Mutating a nanobody against a Spirochaetota metallo-beta-lactamase domain protein

The starting design is a nanobody that lies across strands of its target, a metallo-beta-lactamase domain-containing protein from Spirochaetota. All structures and binding outcomes here come from computation, not measurement.

Target: MIDSSEVHGIVLYEDDEHKFIWLGSESKYREGAVQTMQYLIIDRGRGVLLDPGGVHLFSRVVTAVSRFISVDKIDTIFFSHQDPDVSSGIALWLGITKAKVYISDLWVRFLPHFGIVDTARVVGIPDKGMDIALPSGSRMMCVPSHFMHSPGQFGLFDERSGILFTGDIGAAVFDESNETAFVGNFNDHIPLIKGFHARYMAANKIVRRWAEQVRRLNPRMLAPQHGAIYKDENVHNFLNWLSELQCGIDLIDTLF

Starting nanobody: QVQLQESGGGLVQAGGSLRLSCAASGSISYYGIVGWYRQAPGKQRELVAHSDGGGTANYADSVKGRFTISRDNAKNTVYLQMNSLKPEDTAVYYCNAKEGVFFRVRADYWGQGTQVTVSS

Predicted complex (target, then binder):
């Protein structure tokens, strides 16, 4: 088993036309900021960049992407939601690419606050989701995850790889750097994820509904933007755990 | 349930143009993917072009610059404009529509096909 904490990218899926890549850790470049994970999909030599992170990460992520593909070949940038740790670098990415940006339609009118004066390349994702066509003939599916935690939120299901990028869903909050790429024993992982999900997901009704939809997609992996990746039996373990979670407004009597 | 019907095929001289149409009997999801595939005798079906609701269109290398996919959501119709046709474009052309994300059904809808024959 390879320790991926110092790796400049791990290929999570590869065939002759398609790759899904985790771009590696950047924890040694920041103090006190929330660690984020960036992912890159390459399909017939064209790139899809997922949640590239905040302004402070921009040059690091450009370097990481450049190991796999020229930045000018990025055609698509996907944003799971509006939080600054995901989207605050959007104007910089639009400045060095010709990409279309995908984000929930709820947030399109807020993008000028990040310095975007021209929204011609911004595609607002409708609440019901949409498909994104890839050059190989494959598709990616924008999967609604509203109120988990953002009211306008999507995961991205890469149908060809079977990997669901989940944004904040499944995210772990660590006291110290976590150097493993993959969730090991799920029961040992629960303490790292329970607090975030209980506080930030809106209600059991919503997480249960999302989990049911995801079971139907039958993904091979869940790839969150924080922490570690769930694969195989740990996908099912997470979905079962989340389906039972009391969260958000279920806990309102303890919040105030 | 969506049913797809292609039209506009026929015999054309090399260098000519054809416009294929694909009429849907039910609503095609604006947010799903529509496409054209073709199959020549003795060959596997291949992607010619497909597009999504966000304006992205992709083409097989053999047709780039010559073919253009478009859709008219008000008419539930998908088009393939084929210019500068070559004899190797001879094939049965099939319209395809895929379900949108919301329904999570891995079902494709296919038309019956329309023959395009390009003579030298």
């Amino acid at each position: 088993m390879i320790d991926s904490s110092e790796v400049h990218g791990i290929v999570l899926y590869e065939d002759d036309e398609h790759k899904f890549i985790w771009l590696g850790s950047e924890s040694k470049y920041r103090e006190g900021a929330v660690q984020t994970m960036q992912y890159l999909i390459i399909d017939r030599g064209r790139g899809v960049l997922l949640d590239p992170g905040g302004v402070h990460l921009f040059s690091r992520v450009v370097t990481a992407v450049s190991r796999f593909i020229s930045v000018d070949k990025i055609d698509t940038i996907f944003f799971s939601h509006q939080d600054p740790d995901v989207s605050s670098g959007i104007a910089l990415w639009l400045g060095i690419t010709k990409a279309k940006v995908y984000i929930s339609d709820l947030w399109v009118r807020f993008l000028p606050h990040f310095g975007i004066v021209d929204t011609a390349r911004v595609v607002g994702i409708p609440d019901k989701g949409m498909d994104i066509a890839l050059p190989s003939g494959s598709r990616m599916m924008c999967v609604p995850s509203h109120f988990m935690h953002s009211p306008g939120q999507f995961g991205l299901f890469d149908e060809r790889s079977g990997i669901l990028f989940t944004g904040d869903i499944g995210a772990a909050v660590f006291d110290e750097s976590n150097e493993t790429a993959f969730v090991g024993n799920f029961n040992d992982h629960i303490p790292l994820i329970k607090g975030f999900h209980a506080r930030y997901m809106a209600a059991n009704k919503i997480v249960r509904r999302w989990a049911e939809q995801v079971r139907r997609l039958n993904p091979r992996m869940l790839a969150p933007q924080h922490g570690a990746i769930y694969k195989d039996e740990n996908v099912h373990n997470f979905l079962n755990w989340l389906s039972e979670l009391q969260c958000g407004i279920d806990l309102i009597d303890t919040l105030f | 349930q969506v049913q797809l019907q292609e039209s506009g095929g026929g015999l054309v001289q090399a260098g000519g143009s054809l416009r294929l149409s694909c009429a849907a009997s039910g609503s095609i999801s604006y947010y799903g993917i529509v496409g054209w595939y073709r199959q020549a005798p003795g060959k596997q079906r291949e992607l010619v072009a497909h597009s999504d609701g966000g304006g992205t269109a992709n083409y097989a290398d053999s047709v780039k610059g010559r073919f253009t996919i478009s859709r008219d959501n008000a008419k539930n119709t998908v088009y393939l404009q084929m210019n500068s046709l070559k004899p190797e474009d001879t094939a049965v052309y099939y319209c395809n529509a895929k379900e949108g994300v919301f329904f999570r059904v891995r079902a494709d809808y296919w038309g019956q096909g329309t023959q395009v024959t390009v003579s030298s």

Numbering runs sequentially along each chain rather than following an antibody scheme. CDR1 and CDR2 cover target residues 130 to 139, with a backbone hydrogen bond from binder Tyr31 to target Asp131. CDR3 reaches target Lys128 and Met141, and framework Asp61 pairs with target Arg44. Each round mutates the parent sequence, meaning the best design so far, and is compared with it.

Q: Binder Ile33 (CDR1) rests against target Asp131, Ala133 and Arg139, and the backbone of Glu99 (CDR3) hydrogen-bonds to Arg139. What happens with tryptophan in place of Ile33 and histidine in place of Glu99?

A: Predicted binding is much weaker, and no reliable pose emerges. Tryptophan may be too bulky here, but the mutations cannot be judged separately.

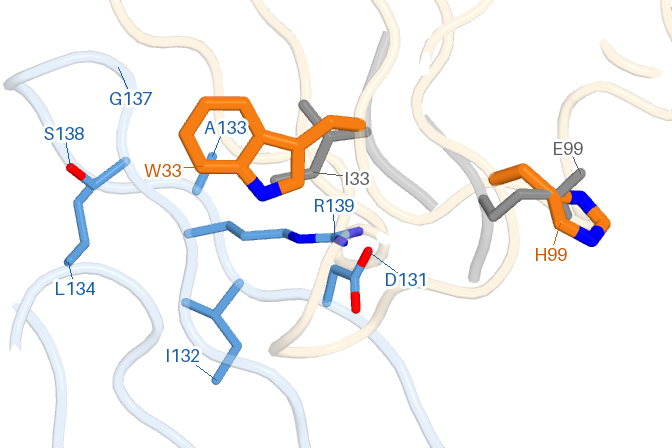
Trp33 and His99 overlaid on the parent's pose near target Asp131, Ala133 and Arg139, with old side chains gray, new ones orange and target residues blue. Here and below, any dashes link polar atoms that lie close in one sampled model; the discussion ignores those that don't recur across predictions.

Q: In CDR2, His50 touches target Ala133 and Gly137 and hydrogen-bonds to the Leu134 backbone, while the Gly55 backbone bonds to target Lys100. What about tyrosine in place of His50 and leucine in place of Gly55?

A: The pair comes out far behind in the prediction, with its placement uncertain. Both residues grow, so crowding at either is possible.

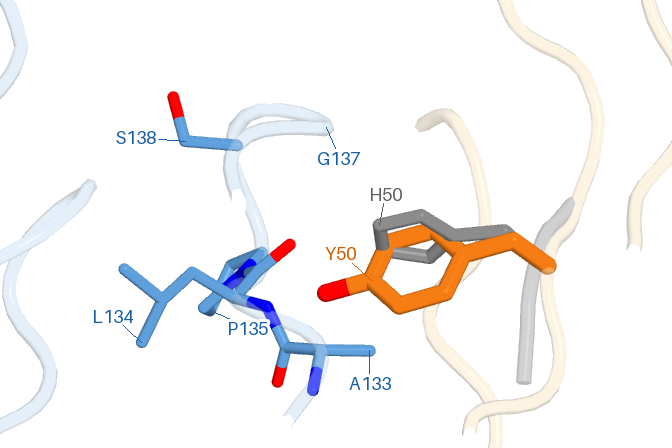
Tyr50 overlaid on the parent's pose near target Ala133, Leu134 and Gly137.

Q: Asn58 (CDR2) hydrogen-bonds to the backbone of target Ala133 and Leu134 and touches Pro135. Arg106 (CDR3) forms a salt bridge with target Glu159 and bonds to the Leu217 backbone. How do serine in place of Asn58 and methionine in place of Arg106 fare?

A: The modelled interaction gets much weaker, leaving no trustworthy pose. Serine has less reach and methionine no charge, though which matters is unclear.

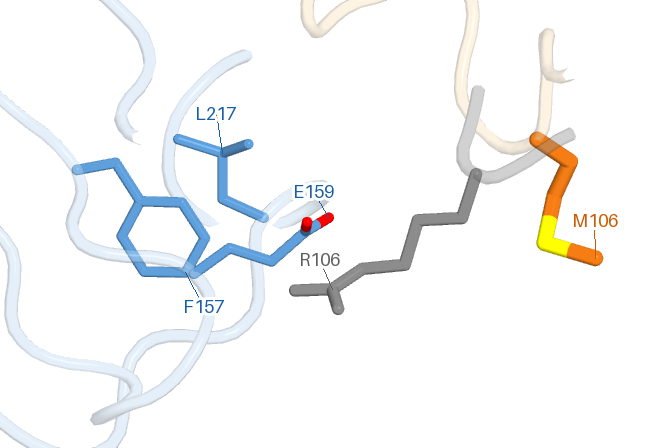
Position 106, arginine to methionine, with target Phe157, Glu159 and Leu217.

Q: What does tyrosine in place of Gly55, whose backbone bonds to target Lys100, do alone?

A: It scores far below the parent and cannot be placed reliably. Together with the leucine result, this suggests the loop needs glycine's small size or unusual backbone freedom.

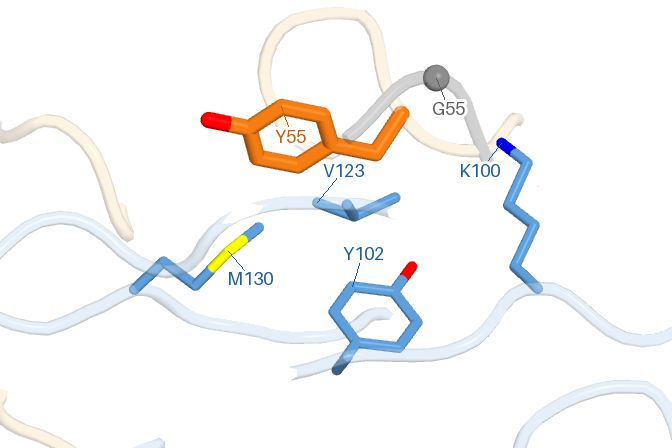
Tyr55 overlaid on the parent's pose near target Lys100, Tyr102 and Val123.

Q: Asn58 lies along target Ala133 to Pro135. What follows from tyrosine in place of Asn58?

A: Predicted binding is stronger, and this becomes the parent sequence. Tyr58 gives up the backbone hydrogen bonds but lies against Ala133, Leu134 and Pro135, and touches and hydrogen-bonds to target Asp75. The ring probably covers more surface while carrying its hydroxyl to a new partner.

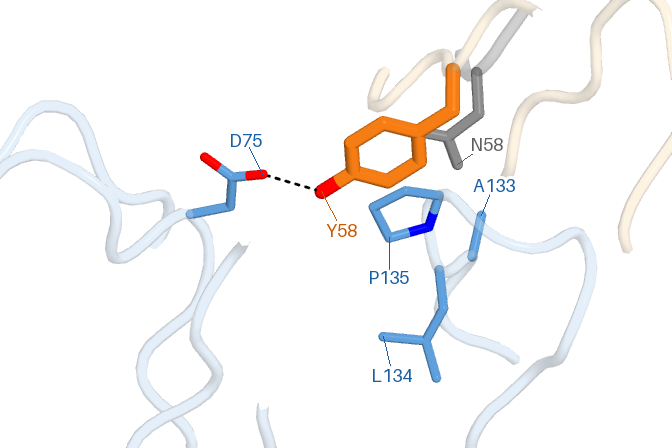
Tyr58 with target Asp75, Ala133, Leu134 and Pro135.

Q: Ile33 meets target Asp131, Ala133 and Arg139, and Phe102 (CDR3) now touches target Pro144. What about tyrosine in place of both Ile33 and Phe102?

A: The change is predicted to be very harmful, and no dependable pose results. This again hints that rings fit poorly at 33, though Tyr102 could be responsible.

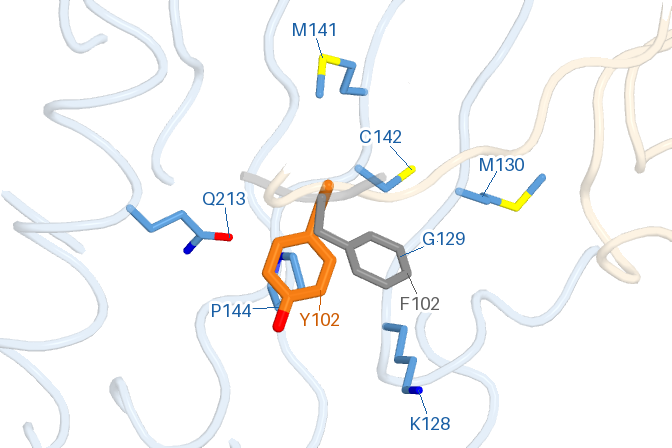
Tyr102 with target Lys128, Met141, Pro144 and Gln213.

Q: Asp52 (CDR2) sits against target Ile132 and Ala133 and hydrogen-bonds to the Ala133 backbone. How does glutamine in place of Asp52 fare?

A: It falls far behind in the prediction, without a convincing pose. Glutamine can hydrogen-bond, but is longer and uncharged, and probably cannot reproduce aspartate's close fit.

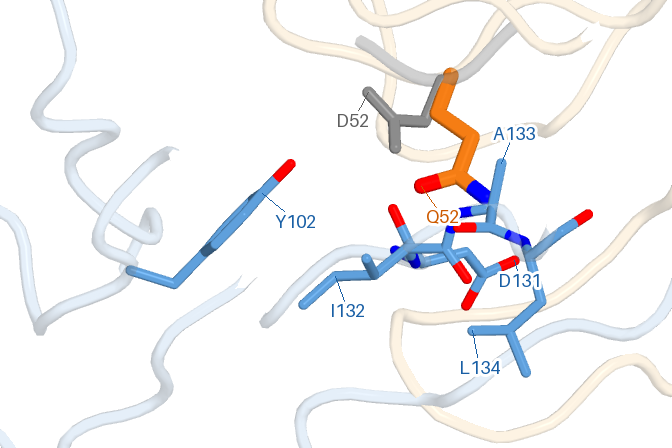
Gln52 overlaid on the parent's pose near target Ile132 and Ala133.

Q: Arg106 pairs with target Glu159 but also lies near the positive Arg139. What does threonine in place of Arg106 do?

A: It is predicted to be harmless, scoring about level with the parent, which is kept. Thr106 makes no consistent contact with the target. Losing the attraction and the repulsion together may roughly cancel out.

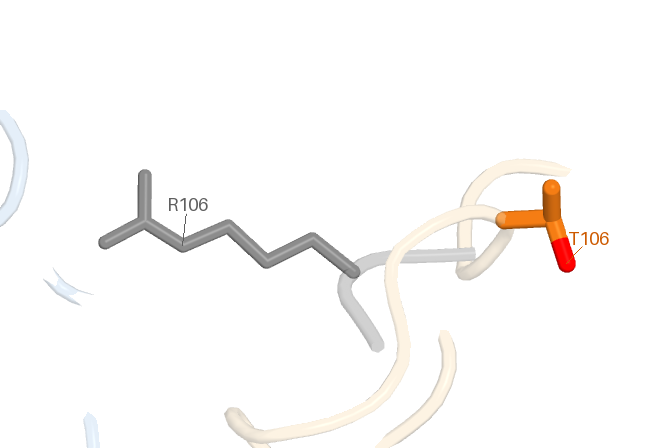
Position 106, arginine to threonine, with the old binder overlaid on the new pose and no target residue close enough to draw.

Q: The backbone of Gly54 (CDR2) hydrogen-bonds to target Lys100. What happens with leucine in place of Gly54?

A: The modelled interaction gets far weaker, and the pose becomes uncertain. There is probably too little room for a large, branched side chain.

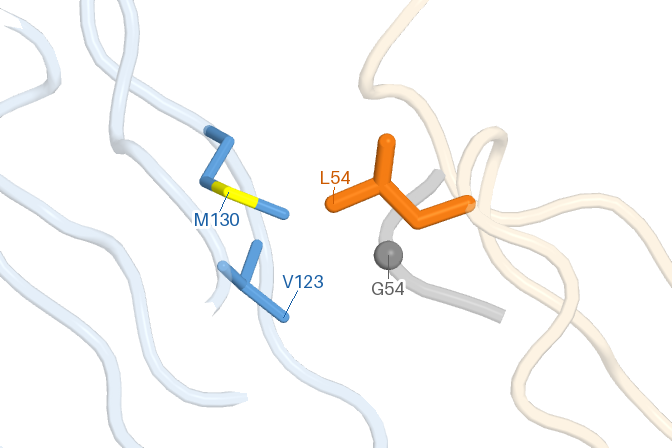
Leu54 overlaid on the parent's pose near target Val123 and Met130.

Q: Asp52 bonds to the target's Ala133 backbone, and Arg106 lies near target Glu159 and Arg139. What about methionine in place of Asp52 and tryptophan in place of Arg106?

A: The pair scores far below the parent, with no settled placement. The glutamine result makes losing Asp52 a likely cause, though tryptophan may contribute.

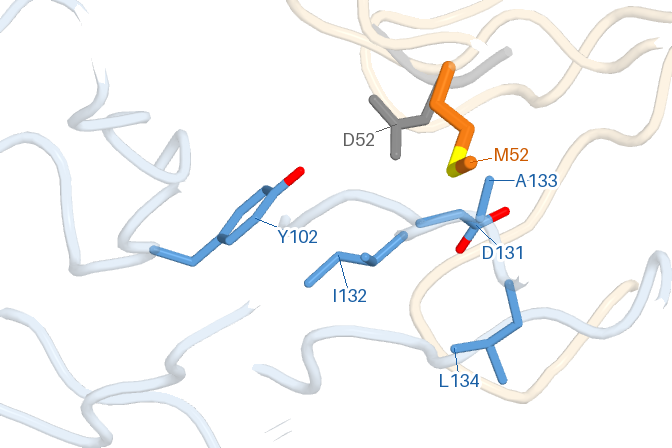
Met52 overlaid on the parent's pose near target Tyr102, Ile132 and Ala133.

Q: Asp52 fits against target Ile132 and Ala133. What follows from valine in place of Asp52?

A: Predicted binding is much weaker, again without a reliable pose. Valine is compact but cannot hydrogen-bond through its side chain, so the site seems to need both short reach and polarity.

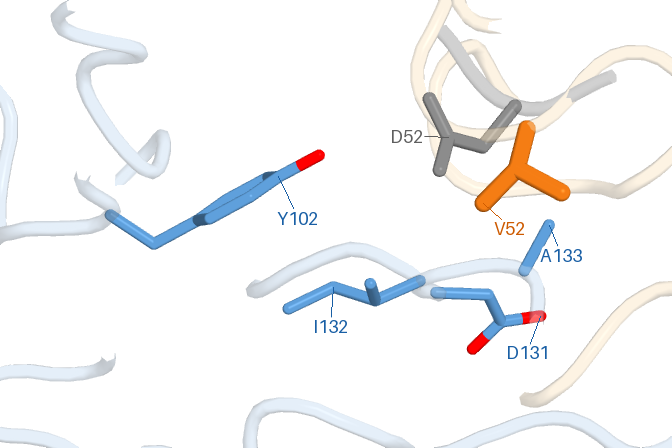
Val52 overlaid on the parent's pose near target Asp131, Ile132 and Ala133.

Q: Gly54 bonds to target Lys100, and Lys98 (CDR3) only grazes target Arg139. How do alanine in place of Gly54 and arginine in place of Lys98 fare?

A: They come out ahead in the prediction and are carried forward. Ala54 keeps the Lys100 bond and adds contact with target Tyr102 and Val123, plausibly filling a gap too small for leucine. Arg98 hydrogen-bonds to the target's Gly137 backbone and leans on Arg139 despite their like charges. Binder Thr56 switches its hydrogen bond from Tyr102 to Lys100, and Tyr58 no longer presses against Asp75. Either mutation could supply the gain.

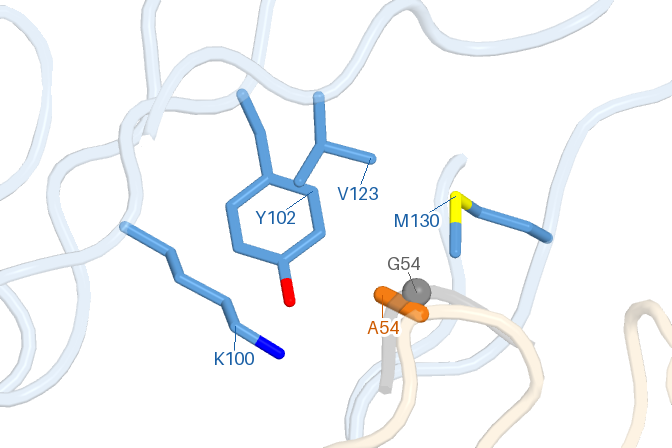
Ala54 with target Lys100, Tyr102, Val123 and Met130.

Q: Phe102 now lies against target Val143, Pro144 and Gln213. What does glycine in place of Phe102 do?

A: The modelled interaction gets stronger, giving a new parent sequence. Gly102 only brushes target Lys128, Gly129 and residues 141 to 144. However, binder Val101 gains contact with target Gly129 and Met130, and binder Phe103 with Val143, while Arg98 loses its Gly137 bond. Removing the ring probably lets the loop settle so that its neighbors fit better.

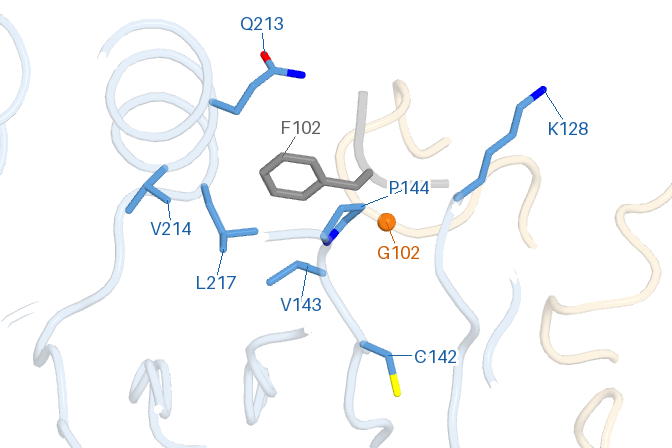
Position 102, phenylalanine to glycine, with target Lys128, Val143, Pro144 and Gln213.

Q: Neither Tyr30 (CDR1) nor Asp108 (CDR3) touches the target consistently. What happens with arginine in place of Tyr30 and glutamate in place of Asp108?

A: The pair is predicted to be helpful and joins the parent sequence. Neither new residue makes lasting target contact, though Arg98 regains its Gly137 bond and loses a salt bridge with target Glu159. The contacts do not clearly explain the gain.

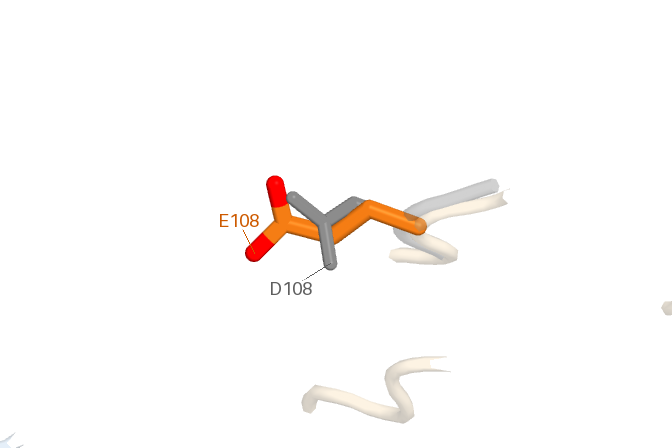
Position 108, aspartate to glutamate, with no target residue close enough to draw.

Q: His50 touches target Ala133 and Gly137 and bonds to the Leu134 backbone. What does tyrosine in place of His50 do alone?

A: It scores far below the parent. Tyr50 keeps those contacts and even adds a hydrogen bond to the Gly137 backbone, so contacts do not account for the loss. The larger ring may strain the fit.

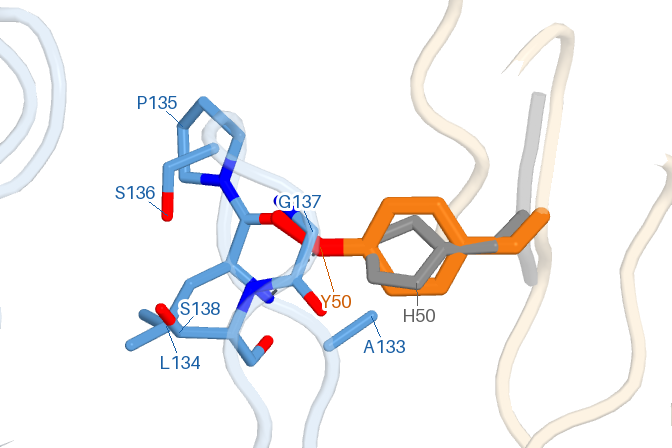
Tyr50 with target Ala133, Leu134 and Gly137.

The best design overall carries Arg30, Ala54, Tyr58, Arg98, Gly102 and Glu108. Its predicted binding is much stronger than the start's, and its interface is modelled with confidence.

Final nanobody: QVQLQESGGGLVQAGGSLRLSCAASGSISRYGIVGWYRQAPGKQRELVAHSDGAGTAYYADSVKGRFTISRDNAKNTVYLQMNSLKPEDTAVYYCNAREGVGFRVRAEYWGQGTQVTVSS

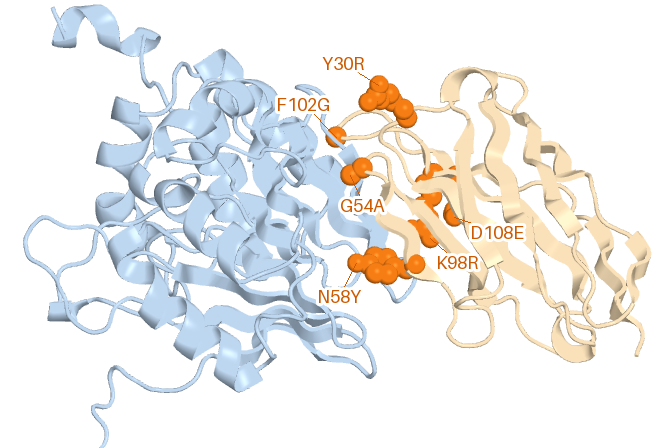
The final complex, with the target pale blue, the binder pale orange and side chains that differ from the start as orange spheres.

The predictions favor a close fit along target residues 130 to 139. Binder Tyr31 and Ile33 cover this stretch, His50 and the short, polar Asp52 hydrogen-bond to its backbone, and Tyr58 spans it to reach target Asp75. Near target Lys100 they favor small residues, Ala54 and Gly55, with Thr56 supplying a hydrogen bond. Binder Asp61 keeps its salt bridge to target Arg44.

In CDR3 they favor glycine at 102 between hydrophobic neighbors, with Val101 against target Gly129 and Met130, and Phe103 against Val143, Pro144, Trp210, Gln213 and Val214. Arg98 bonds to the Gly137 backbone. Arg106 ends up paired with target Asp131, but looked dispensable when tested alone.

They disfavor replacing Asp52, tyrosine at 50, bulk at 54 or 55 and, less certainly, aromatic rings at 33.